Target, a co-chaperone DjlA N-terminal domain-containing protein from Hyphomicrobiales: MMTPTDNTPDPTPGSSLALSPQAAVMFCLLAVAQADGPVCARELALIARLVDTPETGDTSSLALARDLLGAEDGLESGLVLVCAALDRARRAQAYALAADFVMLNAQITPEEMRLLDILAENFRLNPLTRAAIDTAAQIRLAPELEHYD

Starting minibinder, 67 residues: SPSRDALRRFPEALREHLAKNPGDLEEVIEVLAAFSKEDLKLIYRAFRAAGAERDPVLERIFRRLLA

Here is the predicted structure of the unmutated complex.
């Protein structure tokens, strides 16, 4: 048993099935990154940069998210937990981070775009909200993608 | 999907939303208020380039949020 101060990942009180908001966001980013193959080190580094917690990041949230995503039907069942963990504003923020990830990834794939569609549908983002998030990602990132190698 | 045309097309998305949902100013304000002021300035410029003065309601919303 670890010490009382050395916490294993602990879901919110009252349920071992609940995700923290950080674990839920991590799940979304990993799902997009994994869409067309195993997540590589470059993609993990990009995710860490986007969540702005590279070394002090919640490594237990990452481990939990990977475990959930790897389970049978892990995307579908994990998204149920994500929707329970994130209110409307946090769902929009998670989608925005996923959209930024896709724009910054060196190779934008149809599978990643499909995952963005899946997130938007599960989060029930209205079309105007989604258009706004996509616009913000373009404003900040698109010129850099055209010249990135 | 994120695209190079999203910024240019966003003014039309705003207009189409209001055409389909007359009086739904709360959703438009909520969506626009979620941008940083830096990003909102860029969106406002795109809105102006697309003929902003033909849409005085949206013009007023942008000005208030950027004040």
């Amino acid at each position: 048993m670890m010490t009382p101060t050395d916490n294993t990942p602990d879901p919110t009180p009252g349920s071992s099935l609940a995700l923290s908001p950080q674990a839920a966001v991590m799940f979304c980013l990993l799902a997009v990154a994994q869409a067309d193959g195993p997540v590589c080190a470059r993609e993990l580094a990009l995710i860490a940069r986007l969540v702005d917690t590279p070394e002090t990041g919640d490594t237990s949230s990452l481990a939990l998210a990977r475990d959930l995503l790897g389970a049978e039907d892990g995307l579908e069942s994990g998204l149920v937990l994500v929707c329970a963990a994130l209110d409307r504003a946090r769902r929009a923020q998670a989608y925005a981070l996923a959209a930024d990830f896709v724009m910054l990834n060196a190779q934008i794939t149809p599978e990643e775009m499909r995952l963005l569609d899946i997130l938007a549908e599960n989060f029930r983002l209205n079309p105007l909200t989604r258009a706004a998030i996509d616009t913000a990602a373009q404003i900040r990132l698109a010129p850099e993608l055209e010249h990135y190698d | 999907s994120p695209s190079r045309d999203a910024l240019r097309r966003f003014p039309e998305a705003l207009r189409e939303h209001l055409a389909k949902n007359p009086g739904d100013l709360e959703e438009v304000i909520e969506v626009l208020a979620a941008f940083s002021k830096e990003d909102l300035k860029l969106i406002y410029r795109a809105f102006r380039a697309a003929g902003a003065e033909r849409d005085p309601v949206l013009e007023r919303i942008f000005r208030r949020l950027l004040a």

The site is mostly helical. The target offers a nonpolar strip (L128, A131, A132, A136, I139) with polar N126, T129, T135 and Q138 alongside and R88 and R140 at its edges. Binder helix 1 lies along the strip, E27 in helix 2 pairs with R88, and D39 in helix 3 pairs with R140. Throughout, residues numbered 88 or higher are the target's, and the rest are the binder's.

Every structure and outcome here is computed, and none is measured. Each mutant is made from, and compared with, the current lead, initially the starting design.

Problem: What does F10L/H17K, in helix 1, do?

Solution: It is predicted to destabilize the complex. F10 covers L128, A131, A132 and T135, while H17 rests on L128. The mutant has no reliable pose, so the cost of removing both rings from this surface can only be inferred.

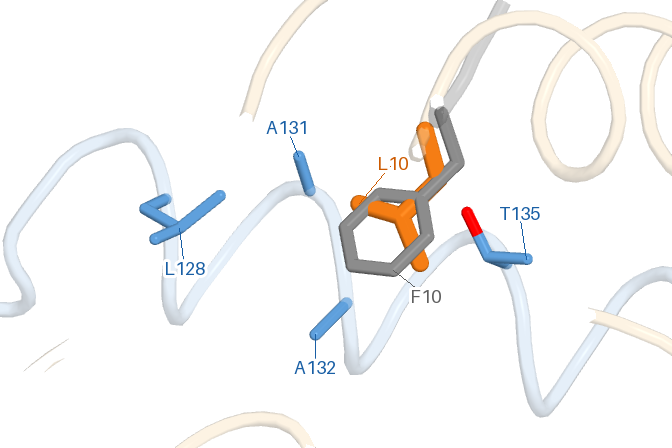
F10L overlaid on the earlier pose, with the old side chain gray, the new one orange and target L128, A131, A132 and T135 blue. Dashes in these pictures mark polar contacts in a single prediction; the description keeps to bonds found in a majority of the models.

Problem: How does E30D/E38K, in helices 2 and 3, fare?

Solution: The predicted effect is destabilizing. Neither glutamate has a lasting target contact and the mutant cannot be placed with confidence, so contacts leave this result unexplained.

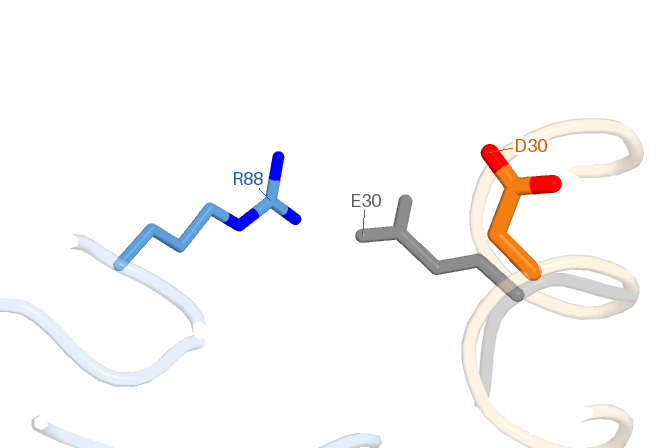
E30D near target R88, overlaid on the earlier pose.

Problem: What follows from A6H/L42Y, in helices 1 and 3?

Solution: A less stable complex is predicted. A6 lies against Q138 and has a backbone hydrogen bond with T135, and L42 meets I139. Bulky rings may crowd these spots, although the mutant's pose is too uncertain to tell.

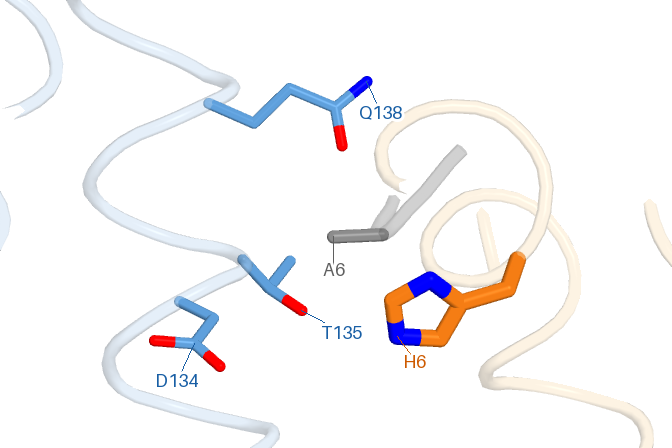
A6H overlaid on the earlier pose beside target D134, T135 and Q138.

Problem: What is the effect of P2Q/F35Y, in helix 1 and the loop after helix 2?

Solution: It is predicted to stabilize the complex greatly and becomes the current lead. Position 2 has no steady contact before or after. F35 lies on A132 and A136, whereas Y35 lies on A136 and R140, where a hydroxyl may suit the more polar surroundings. The binder shifts, bringing L18 and V28 onto L128 and moving V31 from L128 to I133, while A6 leaves Q138 and F10 leaves T135. Neither replacement is tested alone.

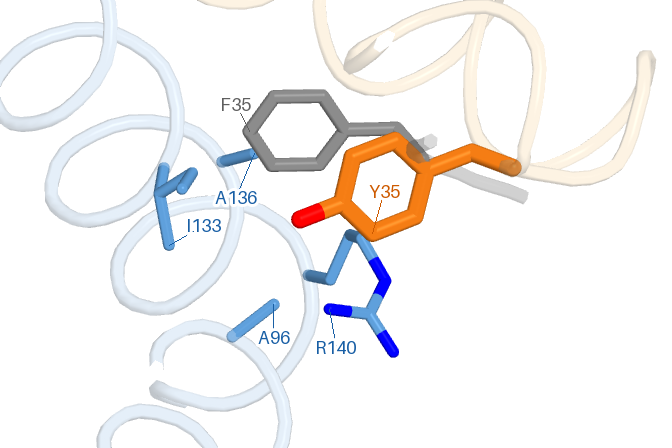
F35Y among target A96, I133, A136 and R140, with the old binder overlaid on the new pose.

Problem: How does L14R/D24L, in helices 1 and 2, compare?

Solution: The pair is predicted to destabilize the complex. R14 keeps the leucine's contact with L128, L24 sits closer to N126 than the aspartate does, and H17 loses L128. A charge beside a nonpolar residue and a leucine beside a polar one may both be poor matches.

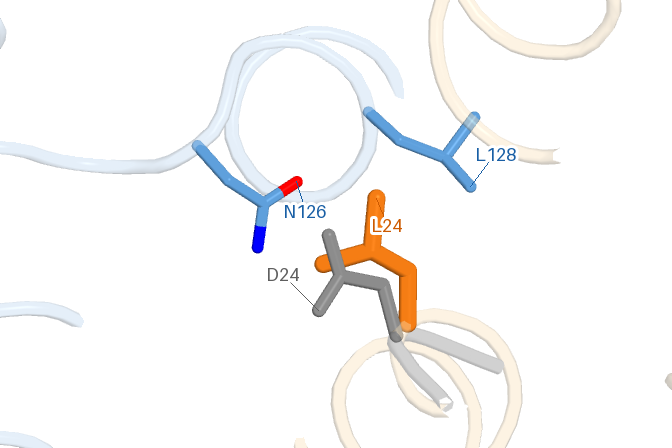
D24L beside target N126 and L128.

Problem: What happens with Q2R/L7I/F10L, all in helix 1?

Solution: Strong destabilization is predicted. R2 only grazes I108, and I7 retains the contact with I139. L10 meets A131 and T135 but gives up the ring's contacts with L128 and A132, a plausible source of the loss.

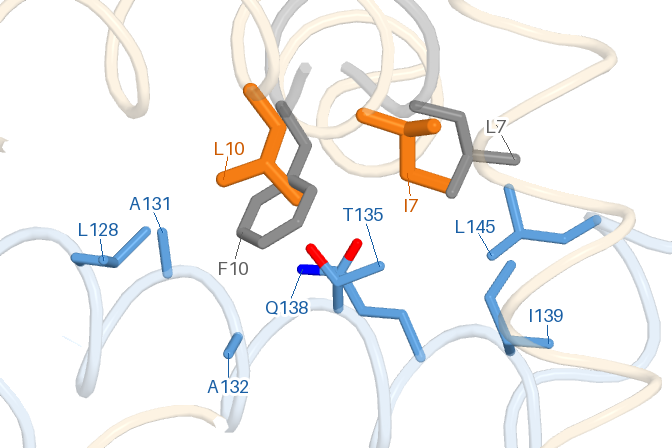
F10L and L7I with target L128, A131, A132, T135 and I139.

Problem: What does F10Y/D39F, in helices 1 and 3, do?

Solution: It is predicted to destabilize the complex greatly. Phenylalanine cannot reproduce the salt bridge from D39 to R140, and Y10 adds a hydroxyl to a ring with nonpolar neighbors. Either could matter, but no dependable pose emerges.

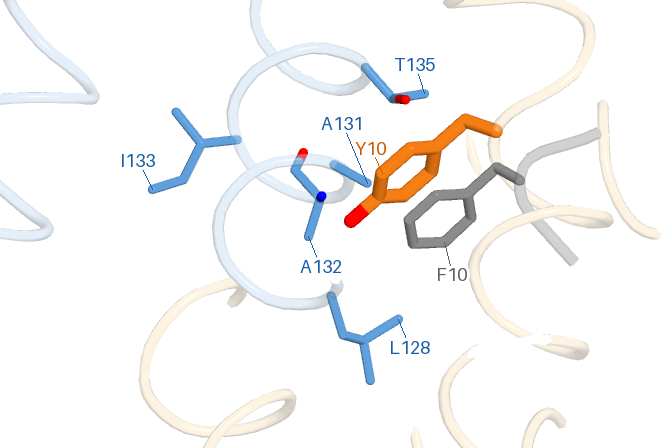
F10Y overlaid on the earlier pose near target L128, A131 and A132.

Problem: What comes of H17I/Y35E, in helix 1 and the loop?

Solution: Predicted stability falls sharply. In the current lead, H17 touches N126 and L128, and Y35 spans A136 and R140. Glutamate might pair with the arginine but probably cannot cover the surface as a ring does. The mutant's placement is unresolved.

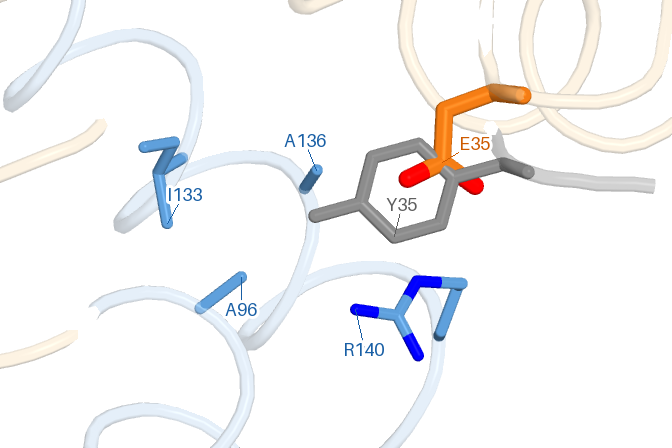
Y35E with target A96, I133, A136 and R140.

Problem: How does H17W/E27N, in helices 1 and 2, fare?

Solution: It is predicted to be strongly destabilizing. W17 rests on P127 and L128 instead of N126 and L128. The shorter, neutral N27 loses the salt bridge to R88 and the hydrogen bonds to N126 and T129, which likely outweighs anything the larger ring adds.

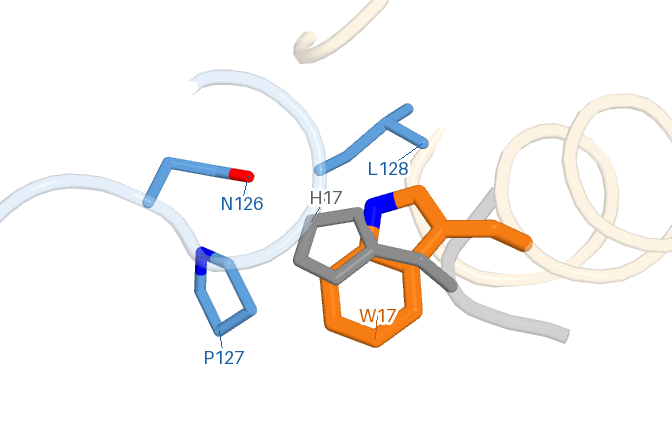
H17W beside target N126, P127 and L128.

Problem: What about L14M/E27V/Y35F, across helix 1, helix 2 and the loop?

Solution: A much less stable complex is predicted. M14 still touches L128, but V27 cannot make the glutamate's polar bonds, and F35 trades R140 for A132. The binder shifts, separating L18 from L128 and V31 from I133. Both arginine edges are affected, so the cost may be shared.

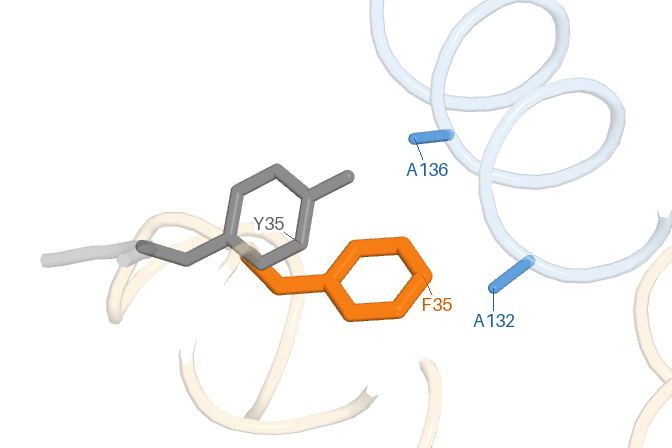
Y35F near target A132 and A136, with the old binder overlaid on the new pose.

Problem: What results from F10Y/L42P, in helices 1 and 3?

Solution: The mutant is predicted to destabilize the complex. In a shifted pose, Y10 keeps A131 but loses L128 and A132. P42 settles onto I139 and L32 onto A132, while L7 leaves I139. The hydroxyl may fit the nonpolar patch poorly, and proline may strain its helix.

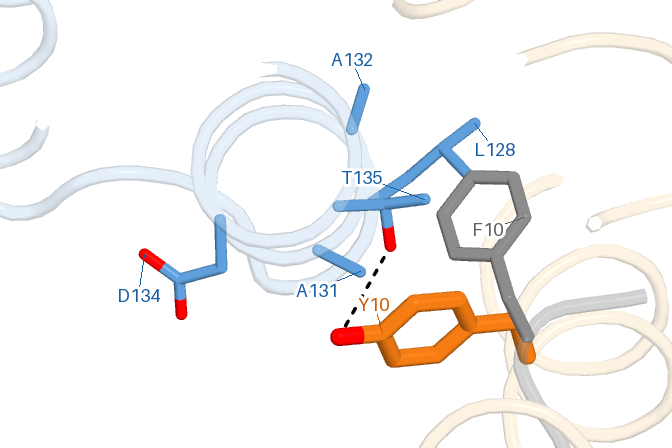
F10Y with target L128, A131, A132, D134 and T135.

Problem: How does Q2R/S3T/A6S, at the start of helix 1, compare?

Solution: It is predicted to stabilize the complex, and all three replacements carry forward. Positions 2 and 6, without steady contacts in the previous lead, now engage: R2 lies against Q138, and S6 touches T135 and hydrogen bonds to Q138. Position 3 moves from Y148 to Q138 and I139. Together they seem to give Q138 suitable polar partners.

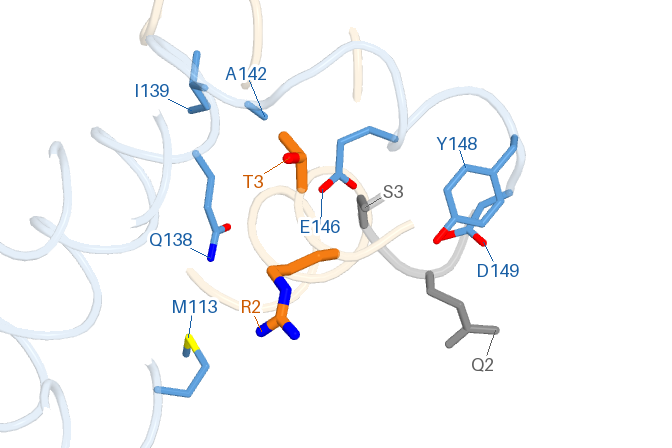
S3T and Q2R with target M113, Q138, I139 and Y148.

Problem: What does H17I/V28M, in helices 1 and 2, do?

Solution: A large loss of stability is predicted. M28 extends beyond L128 to T129 and A132, but I17, although still on L128, cannot keep the histidine's hydrogen bond to N126. D24 also loses its bond to N126, L7 leaves I139 and L18 leaves L128. The added contacts apparently fail to offset those displaced.

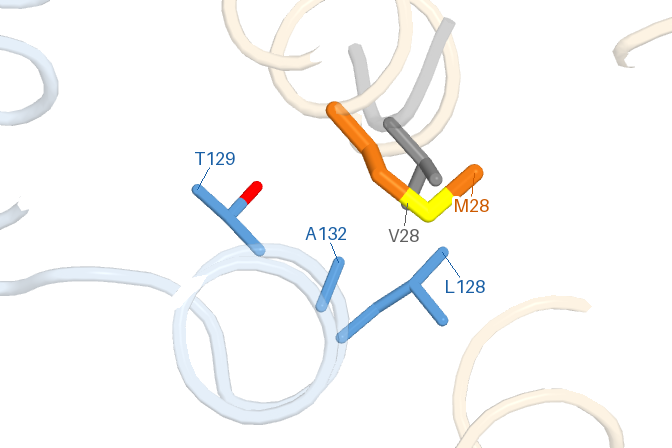
V28M beside target L128, T129 and A132.

Problem: What is the effect of R2D/L32I, in helices 1 and 2?

Solution: It is predicted to destabilize the complex. I32 makes fuller contact with A132, but D2 loses the arginine's contact with Q138. The S6 hydrogen bond also disappears, as do the contacts of T3 with I139 and F47 with T135. Loosening around Q138 may be responsible.

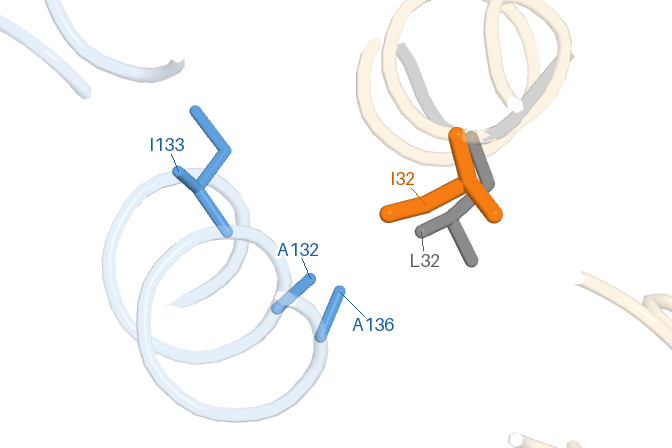
L32I near target A132, I133 and A136.

Problem: What happens with S1Q/F10R, at the N-terminus and in helix 1?

Solution: The complex is predicted to be greatly destabilized. S1 only brushes E146, so position 1 has little contact to lose. R10 keeps none of the ring's contacts, probably because its charge suits that nonpolar patch poorly. The binder shifts, T3 disengages and S6 loses its bond to Q138.

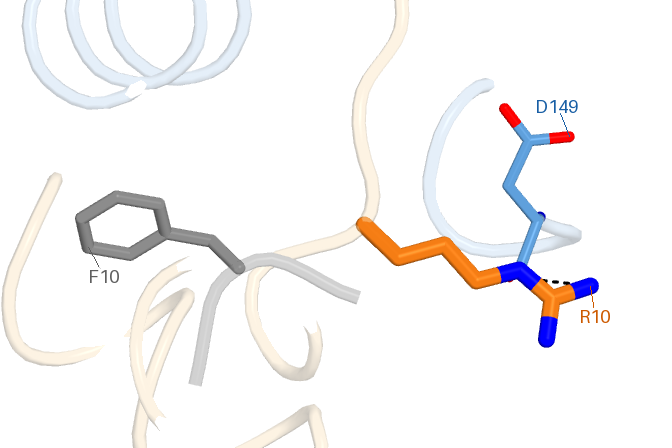
F10R and target D149, with the old binder overlaid on the new pose.

Problem: How does L7I/L42V, in helices 1 and 3, fare?

Solution: It is predicted to stabilize the complex and becomes the current lead. I7 stays on I139, V42 only skims it, and F47 gains a contact there. The beta-branched side chains may let the binder fit better around I139, though their separate roles are unknown. With Q2R and L7I now both retained, suspicion for the earlier Q2R/L7I/F10L result falls mainly on F10L.

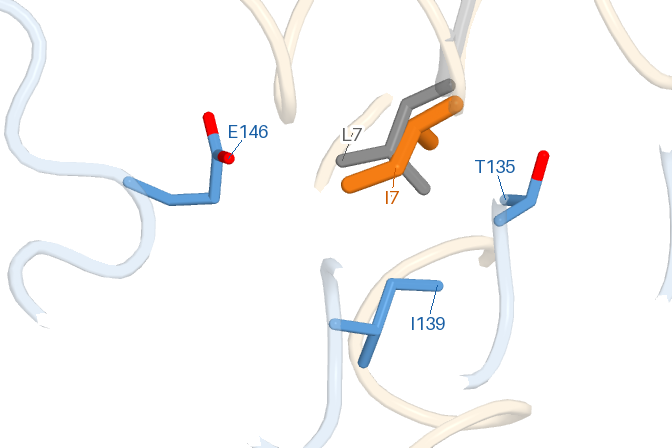
L7I with target T135, I139 and E146.

Problem: What follows from R4E/E27V, in helices 1 and 2?

Solution: Marked destabilization is predicted. E4 gives up only a glancing contact with D149, whereas V27 forfeits the R88 salt bridge and the T129 hydrogen bond. The shifted binder gains backbone hydrogen bonds with T135 and Q138, but these apparently do not compensate.

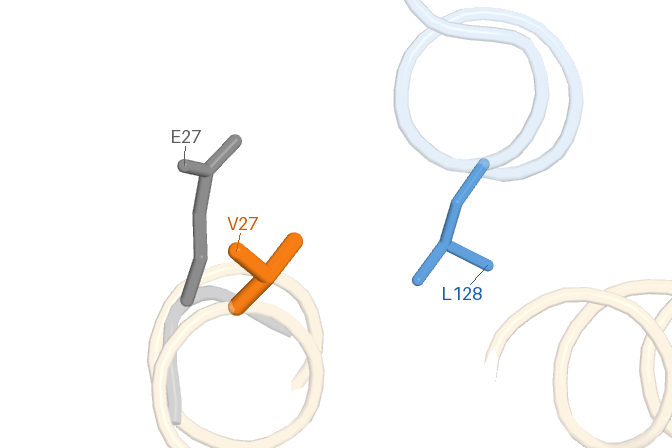
E27V near target L128, with the old binder overlaid on the new pose.

Problem: What does F10V/Y35W, in helix 1 and the loop, do?

Solution: It is predicted to destabilize the complex severely. Valine may be too short to span L128, A131 and A132, and tryptophan too bulky beside A136 and R140. No trustworthy pose is available to check either idea.

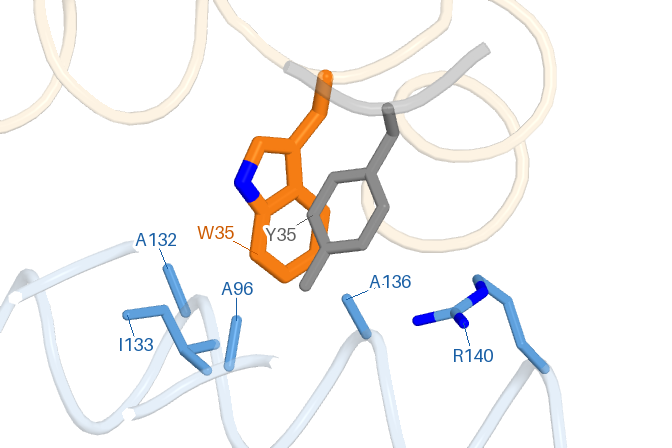
Y35W among target A96, A132, I133, A136 and R140.

Problem: What comes of T3V/R4L/F10G, all in helix 1?

Solution: Predicted stability drops steeply. V3 removes a hydroxyl near Q138 and I139, L4 removes a charge near D149, and G10 removes the ring from the nonpolar patch. Glycine may also weaken the helix, but the mutant's contacts cannot be assigned reliably.

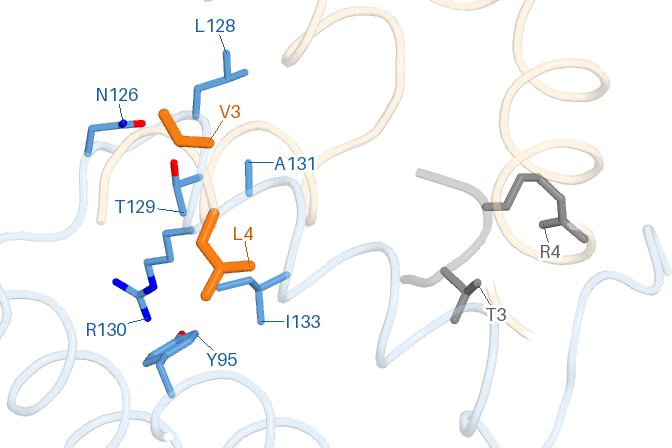
T3V and R4L overlaid on the earlier pose, with target Y95, N126, L128, T129 and R130.

The best design overall carries P2R/S3T/A6S/L7I/F35Y/L42V and is predicted to form a far more stable complex than the start, with a confidently modelled interface.

Final sequence: SRTRDSIRRFPEALREHLAKNPGDLEEVIEVLAAYSKEDLKVIYRAFRAAGAERDPVLERIFRRLLA

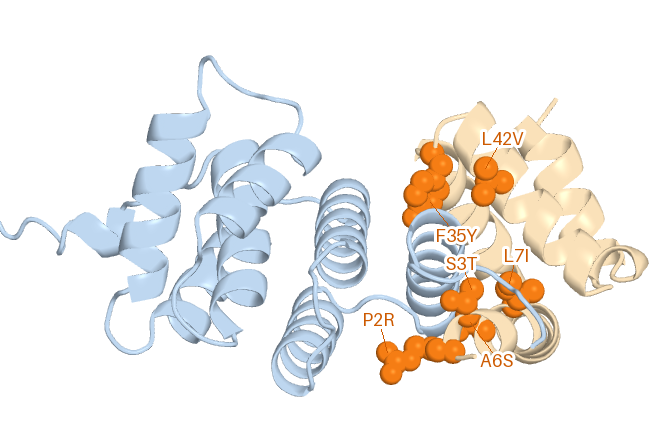
The final complex, with the target pale blue, the binder pale orange and side chains that differ from the start as orange spheres.

The predictions favor a binder that covers the nonpolar strip and pairs an acid with each flanking arginine. Phenylalanine at position 10 spans L128, A131 and A132, while L14, H17, L18 and V28 surround L128 and V31 meets T129 and I133. Nonpolar I7, I43, A46 and F47 gather around I139, with a small valine nearby at 42. At the edges, E27 bonds to R88 and T129, D39 pairs with R140, and Y35 lies across A136 and R140. Polar R2, T3 and S6 are favored as a group around Q138.

The predictions disfavor shrinking F10 or making it polar, removing the charge at 27 or 39, replacing H17 or Y35, and adding contacts at the expense of existing hydrogen bonds. Because every mutant combines replacements, these preferences are inferences, best supported where the pattern recurs, as at positions 10, 27 and 35.